# Nanobody substitutions against Shewanella TonB

The target was the energy transducer TonB from Shewanella: MSREGWVNVEETVNEQGFVSHVEVLGSKGGKQFETETVKAVSKWRYAPKFVDGKPVSAKTWSKISFTL

The starting nanobody, numbered sequentially rather than by an antibody scheme, was: QVQLQESGGGLVQAGGSLRLSCAASGSTDDILVMGWYRQAPGKEREFVAGIYLSGRAFYADSVKGRFTISRDNAKNTVYLQMNSLKPEDTAVYYCAVSWDGSLGTPYQGVGGIIYWGQGTQVTVSS

A model of the two together, with the target as the first chain:
């Protein structure tokens, strides 16, 4: 059985659309998957969220799967 | 299928405490979030508290500071310690679980399924 698993993260997306914080909410398969996920997701970019025409920080959720 | 069994409800005087439990059985592998909703007569079901597999807890504003959620991941069991109970806490409390981030959160892009228990009655008298 080769390594497989998953990681669920909460991401804080800042007013510029960059991921400013990543928190692991749950995982399976070992700490290495968490570390790789945080590293990768920290580089992601999103469209900023707007409220009343102003960009705001927002949170989003992602699940990253590691398959054979 | 997952089966959810709530317990610990009952009648308590205002200012008192109760502890709810909910055990999940059946298809319980990798439950990400466990939590509680409640529904008072004539009102919509509302979120109370949730807890992720990581142990991070989150609460509705109306219960923050009075209620504490915890989980035992090995037993797939979630607990709600309810302190300083008020008559407005009177409701049927439903255990809820999800395999994604849907439970109690407005996260963008989350569209999972929430599974519900049968509910347990909590009545807080004046």
């Amino acid at each position: 059985m080769s390594r497989e698993g998953w990681v669920n993260v909460e991401e804080t997306v800042n007013e510029q659309g960059f991921v400013s914080h990543v928190e692991v909410l749950g995982s399976k398969g070992g700490k290495q998957f968490e570390t790789e996920t945080v590293k990768a997701v920290s580089k992601w970019r999103y469209a900023p969220k707007f409220v009343d025409g102003k960009p705001v920080s927002a949170k989003t959720w992602s699940k990253i799967s590691f398959t054979l | 299928q997952v089966q959810l069994q709530e317990s610990g409800g009952g009648l308590v005087q205002a200012g008192g405490s109760l502890r709810l439990s909910c055990a999940a059985s059946g298809s319980t592998d990798d439950i990400l979030v466990m939590g509680w909703y409640r529904q008072a007569p004539g009102k919509e079901r509302e979120f109370v508290a949730g807890i992720y597999l990581s142990g991070r807890a989150f609460y509705a504003d109306s219960v923050k500071g009075r209620f504490t959620i915890s989980r035992d991941n090995a037993k797939n069991t979630v607990y709600l310690q309810m302190n300083s109970l008020k008559p407005e806490d009177t409701a049927v409390y439903y255990c809820a679980v999800s395999w994604d981030g849907s439970l109690g959160t407005p996260y963008q892009g989350v569209g999972g399924i929430i599974y519900w228990g049968q509910g347990t009655q909590v009545t807080v008298s004046s």

All structures and binding outcomes here were predicted, not measured.

## The CDR1 and CDR2 side of the interface

The first variant combined Asp30Ser in the binder's CDR1 with Ser54Arg in CDR2, and all told it was predicted to bind more weakly. Asp30 had packed against target Trp6 and formed a salt bridge with target Lys28, while Ser54 had hydrogen-bonded to the backbone of target Leu25. No reliable pose emerged, so lost charge pairing and crowding by arginine were only possible explanations. The starting design remained the parent, the best design so far and the basis for the next variant.

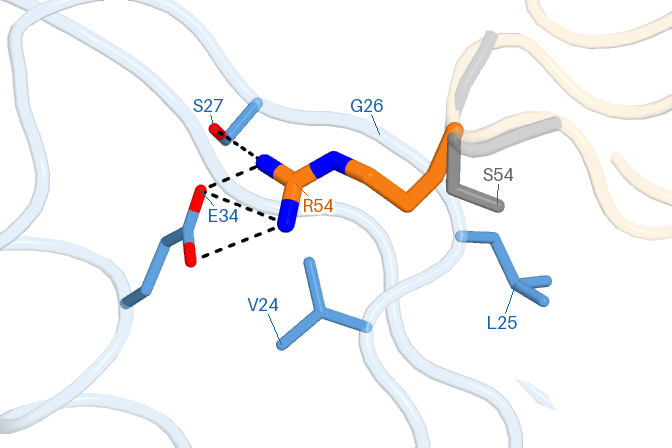
Ser54Arg near target Val24, Leu25, Gly26 and Ser27, with the old side chain gray, the new one orange and target residues blue. These views use one predicted model apiece and draw its polar contacts as dashes; the text counts only contacts that most of the models share.

Leu32Asp in CDR1 with Val110Asn in CDR3 was expected to weaken binding. Leu32 had rested against target Asn8, Leu25 and Trp61, and Val110 against the same tryptophan. The replacements could not be placed with confidence, but polar groups are costly to strip of water and probably suited this largely hydrophobic patch poorly.

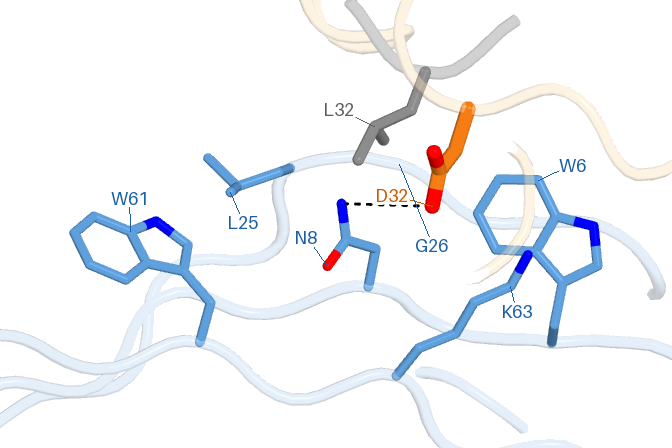
Leu32Asp among target Trp6, Asn8, Leu25 and Trp61.

For Asp30Ser with Tyr52Phe in CDR2, predicted binding went down. Serine removed the charge facing target Lys28, while phenylalanine kept the ring that had touched target Leu25 and dropped only its hydroxyl. The pose was uncertain, and the two effects could not be separated.

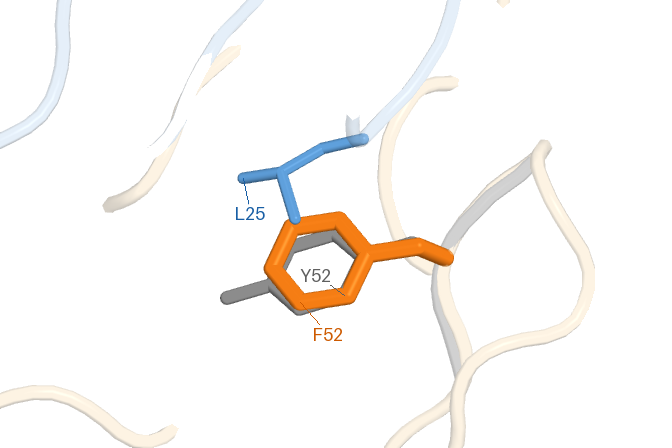
Tyr52Phe beside target Leu25, overlaid on the parent's pose.

Taken together, Leu32Pro, Tyr52His, Leu53Val and Tyr107Phe gave weaker modelled binding. In the parent, CDR2's Leu53 lay against target Gly26, and CDR3's Tyr107 hydrogen-bonded to target Glu10 while contacting target Lys59 and Trp61. Phenylalanine could not supply that hydrogen bond, and proline may have distorted CDR1, though there was no dependable pose to check.

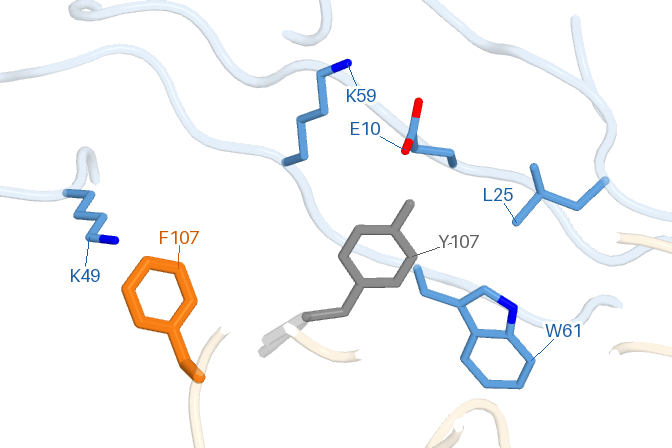
Tyr107Phe near target Glu10, Lys59 and Trp61, overlaid on the parent's pose.

Tyr52Asn plus Leu53Phe was expected to reduce binding. The pair replaced the ring against target Leu25 with a small amide and added bulk opposite target Gly26. A gap beside a clash was one plausible reason the variant found no clear placement.

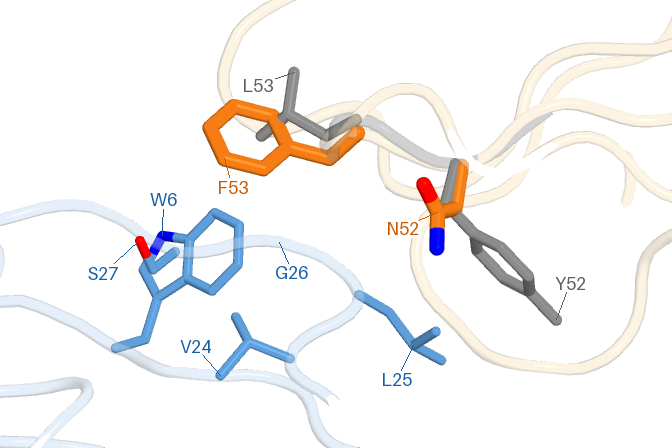
Leu53Phe and Tyr52Asn near target Trp6, Leu25 and Gly26, overlaid on the parent's pose.

With Leu32Phe, Tyr52Leu, Arg56Lys and Asp100Asn, computed binding moved downward. Arg56 in CDR2 had formed salt bridges with target Glu10 and Glu23, and Asp100 in CDR3 had leaned on target Trp61. Lysine kept the charge but lacked arginine's broad hydrogen-bonding head, while the substitutions at 32 and 52 reshaped the surface facing target Leu25. The unsettled model did not show which mattered.

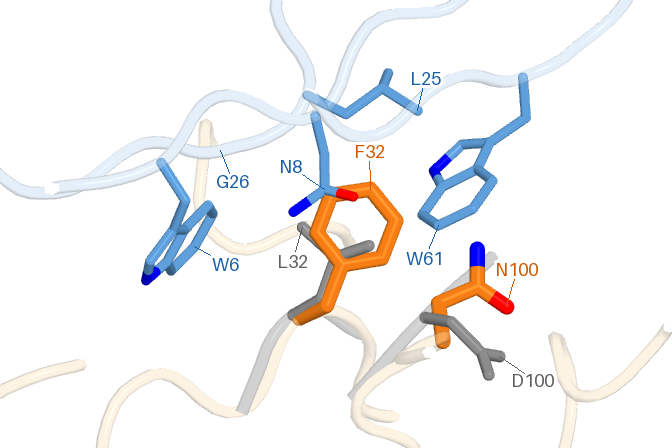
Leu32Phe and Asp100Asn near target Trp6, Leu25 and Trp61, overlaid on the parent's pose.

## Target Leu25 and the charges around it

Overall, the Asp30Thr and Tyr107Gln variant was predicted to bind about as well as the parent. Thr30 still packed against target Trp6, binder Leu32 gained contact with that ring, and binder Asp29 took over the salt bridge to target Lys28. Gln107 made no lasting contact, and packing was lost between binder Arg56 and target Glu23 and between binder Asp100 and target Trp61. The CDR1 gains may have offset the losses. Neither substitution was carried forward.

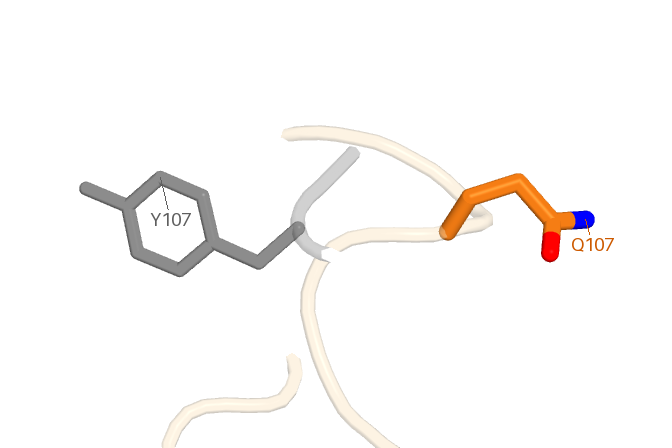
Tyr107Gln with the parent overlaid on the variant's pose and no target residue near enough to draw.

Leu32Ile with Leu53Glu was expected to weaken binding. Isoleucine moved the branch point of the side chain facing target Leu25, and glutamate brought a charge to the spot against target Gly26. Either could have spoiled the fit, but no trustworthy pose resulted.

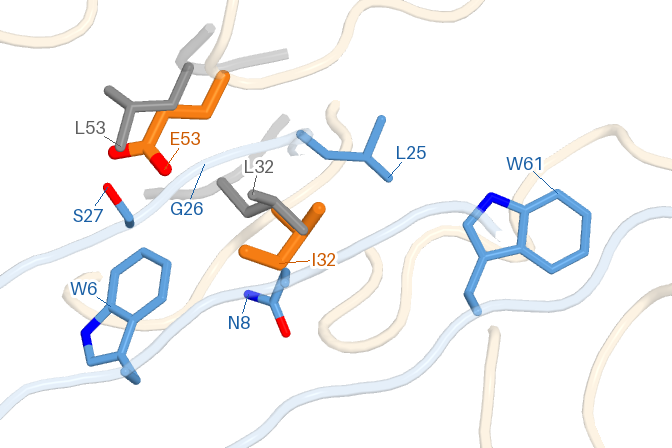
Leu32Ile and Leu53Glu near target Trp6, Leu25 and Gly26.

For Leu32Val with Arg56Gln, the predicted direction was toward weaker binding. The new contacts were unresolved, but valine had less reach toward target Leu25 and Trp61, and neutral glutamine could not form salt bridges with target Glu10 and Glu23.

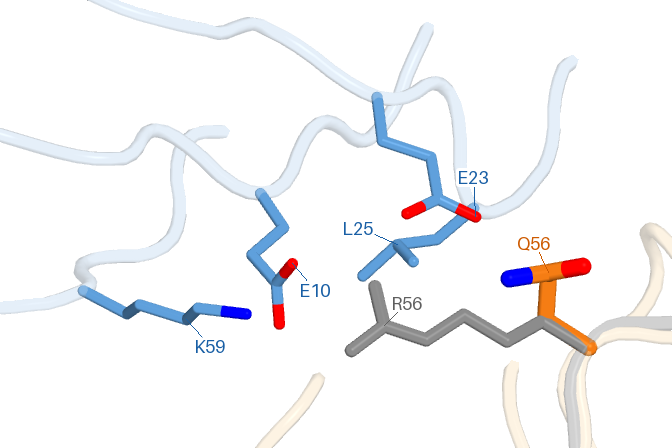
Arg56Gln near target Glu10, Glu23 and Lys59, overlaid on the parent's pose.

All told, Asp30Val, Leu32Ala, Tyr52Asn and Ser54Ala made a weaker predicted binder. They removed the charge facing target Lys28, much of the hydrophobic surface around target Leu25, and the hydroxyl that had bonded to its backbone. Too little may have remained to define a pose.

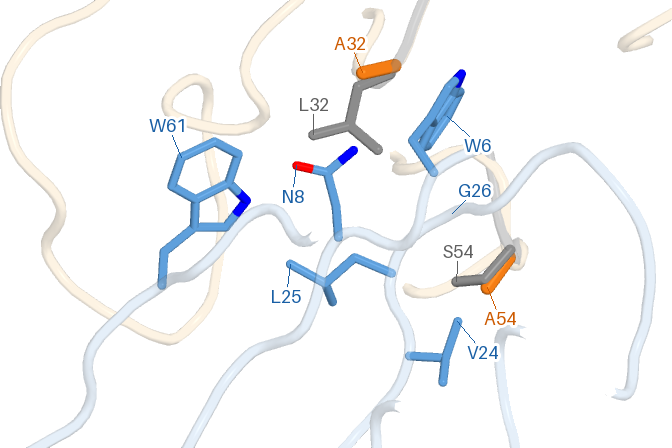
Ser54Ala and Leu32Ala near target Asn8, Leu25 and Trp61, overlaid on the parent's pose.

Ser54Asn with Arg56Lys was expected to lower affinity. Polarity and charge were both preserved, yet the docking became uncertain. That suggested geometry mattered, whether serine's short reach to the backbone of target Leu25 or arginine's span between target Glu10 and Glu23.

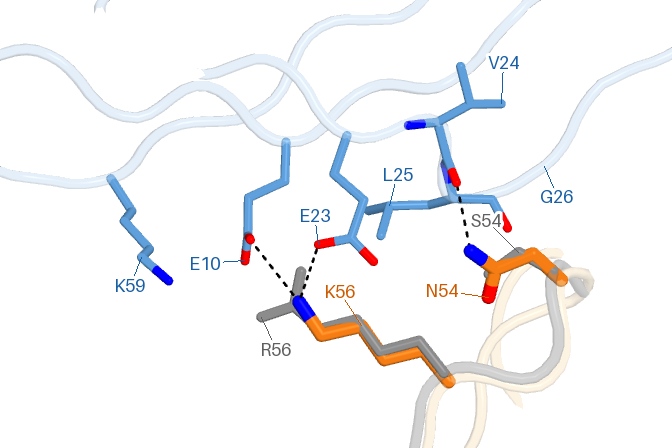
Arg56Lys and Ser54Asn near target Glu10, Glu23 and Leu25.

With Ser54Gly, Arg56Gln, Asp100Glu and Tyr107Thr, modelled binding fell. Target Glu10 lost its arginine and tyrosine partners, the serine hydroxyl by target Leu25 disappeared, and the acid beside target Trp61 grew longer. The lost polar contacts seemed the likelier cause, although no firm pose supported that.

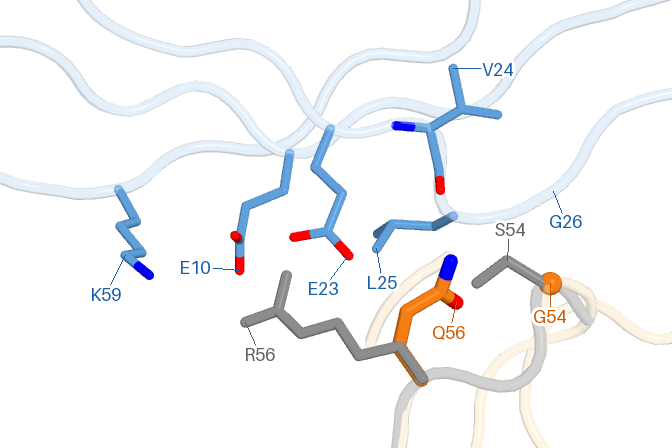
Arg56Gln and Ser54Gly near target Glu10, Glu23 and Leu25, overlaid on the parent's pose.

On balance, the Tyr52Ser and Arg56Asn variant was predicted to bind more weakly. It had no convincing placement, perhaps because serine was too small to cover target Leu25 and the short, neutral asparagine could not bridge target Glu10 and Glu23.

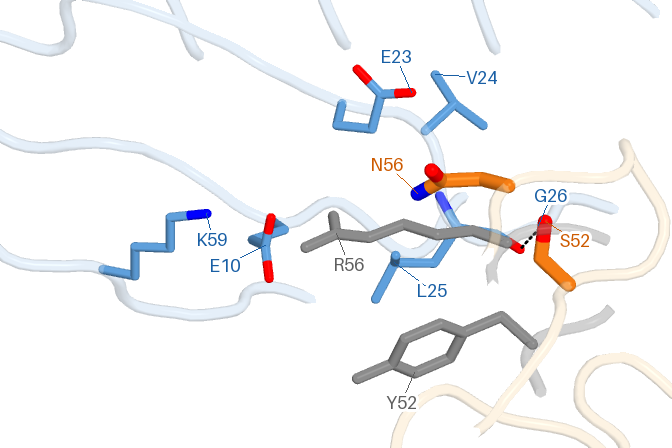
Arg56Asn and Tyr52Ser near target Glu10, Glu23 and Leu25.

## The surface around target Trp6 and Trp61

Leu32Trp, Tyr52Phe, Leu53Ile and Ser54Val were together expected to weaken binding. Tryptophan may have overfilled the space between target Asn8, Leu25 and Trp61, and valine had no hydroxyl to offer the target backbone. The model was too uncertain to confirm either idea.

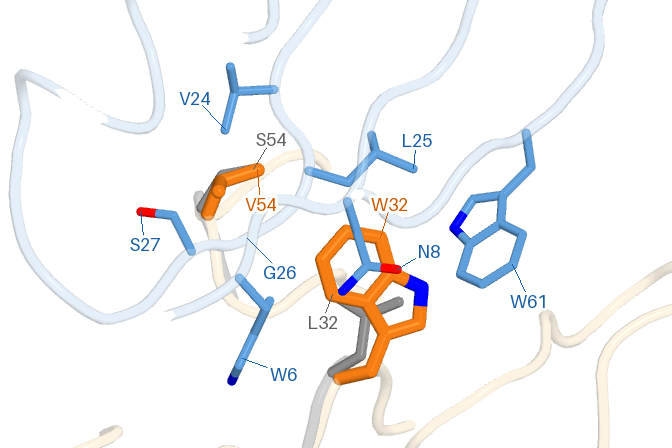
Leu32Trp and Ser54Val near target Trp6, Leu25 and Trp61, overlaid on the parent's pose.

For Asp30Asn, Leu32Arg, Leu53Ile and Gly101Ser, computed binding declined. Gly101 in CDR3 had only grazed target Trp61. No stable placement emerged, possibly because arginine put a charge against hydrophobic target residues while asparagine removed the one paired with target Lys28. The starting design was still the parent.

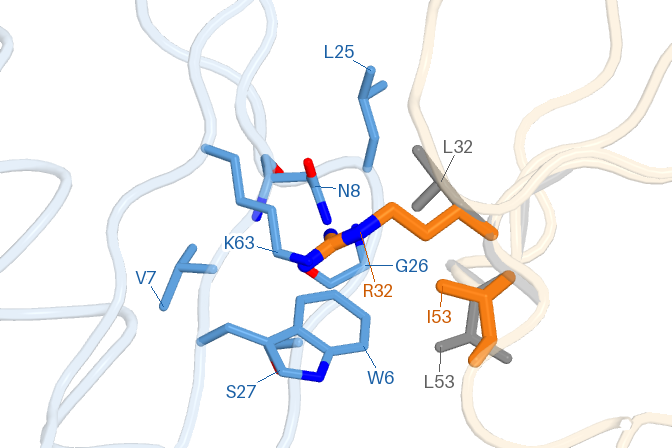
Leu32Arg and Leu53Ile near target Trp6, Asn8 and Leu25, overlaid on the parent's pose.

All told, the Gly101Pro and Val110Ala variant was predicted to bind far more strongly. Where glycine had hardly reached the target, Pro101 packed against target Leu25 and Trp61, and the smaller Ala110 kept valine's contact with that tryptophan. Proline plausibly added hydrophobic surface while stiffening CDR3, but neither substitution was tested alone. This variant became the parent.

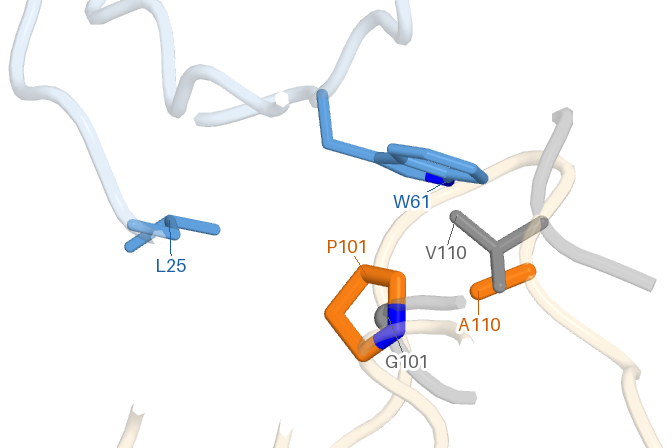
Gly101Pro and Val110Ala beside target Leu25 and Trp61.

Tyr52Phe and Phe58Tyr in CDR2, with Asp100Glu and Gln108Pro in CDR3, were expected to improve binding over that parent. Gln108 had only brushed target Thr60 and Trp61 there, whereas Pro108 packed against the threonine and made a backbone hydrogen bond to the tryptophan. Phe52 stayed on target Leu25, Glu100 stayed on target Trp61, and binder position 58 made no consistent contact before or after. Proline may have held the loop in a suitable shape, although its share of the gain was not isolated. All four substitutions were kept.

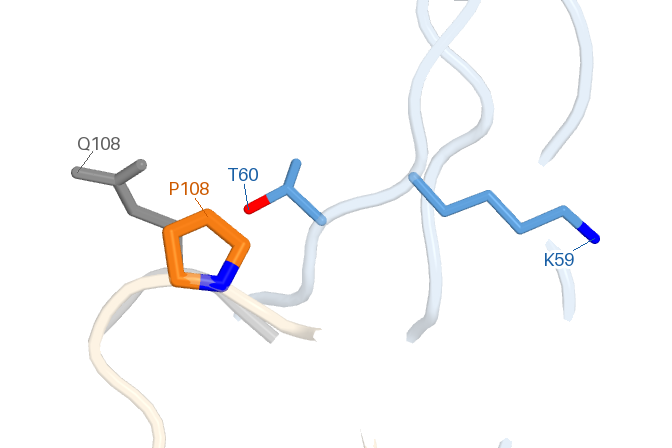
Gln108Pro beside target Lys59 and Thr60.

## What this TonB surface wanted

The best design carried Tyr52Phe, Phe58Tyr, Asp100Glu, Gly101Pro, Gln108Pro and Val110Ala, had a confidently modelled interface, and was predicted to bind far better than the start: QVQLQESGGGLVQAGGSLRLSCAASGSTDDILVMGWYRQAPGKEREFVAGIFLSGRAYYADSVKGRFTISRDNAKNTVYLQMNSLKPEDTAVYYCAVSWEPSLGTPYPGAGGIIYWGQGTQVTVSS

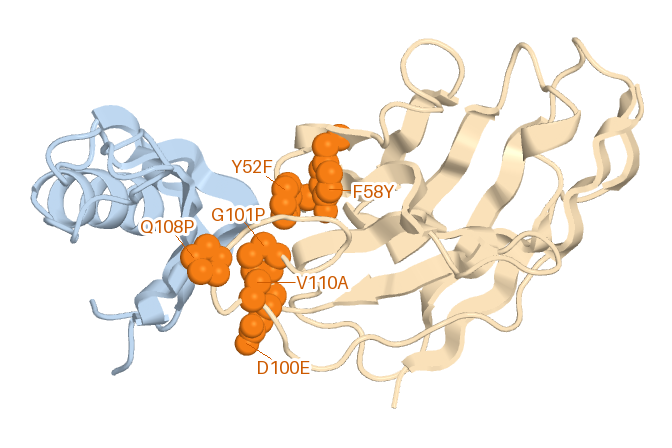
The whole final complex, with the target pale blue, the binder pale orange and side chains that differ from the start as orange spheres.

The predictions favored close hydrophobic cover of target Leu25 and Trp61. On the binder, that meant leucines at 32 and 53, an aromatic ring at 52 with no need for a hydroxyl, and a CDR3 carrying Pro101, Pro108 and Ala110, with either acid tolerated at 100.

They also favored keeping the small Ser54 against the backbone of target Leu25, Arg56 between target Glu10 and Glu23, and a CDR1 acid near target Lys28. Binder Asp30 and Tyr107 looked more negotiable, since replacing them with threonine and glutamine left predicted binding about level.

Every variant that altered binder Leu32, Leu53, Ser54 or Arg56 was predicted to bind worse, even with conservative replacements. Those substitutions always came with others, so no single position was proved essential, but the predictions argued against adding charge or bulk at 32, 53 or 54, trimming the side chains around target Leu25, or giving up the arginine at 56.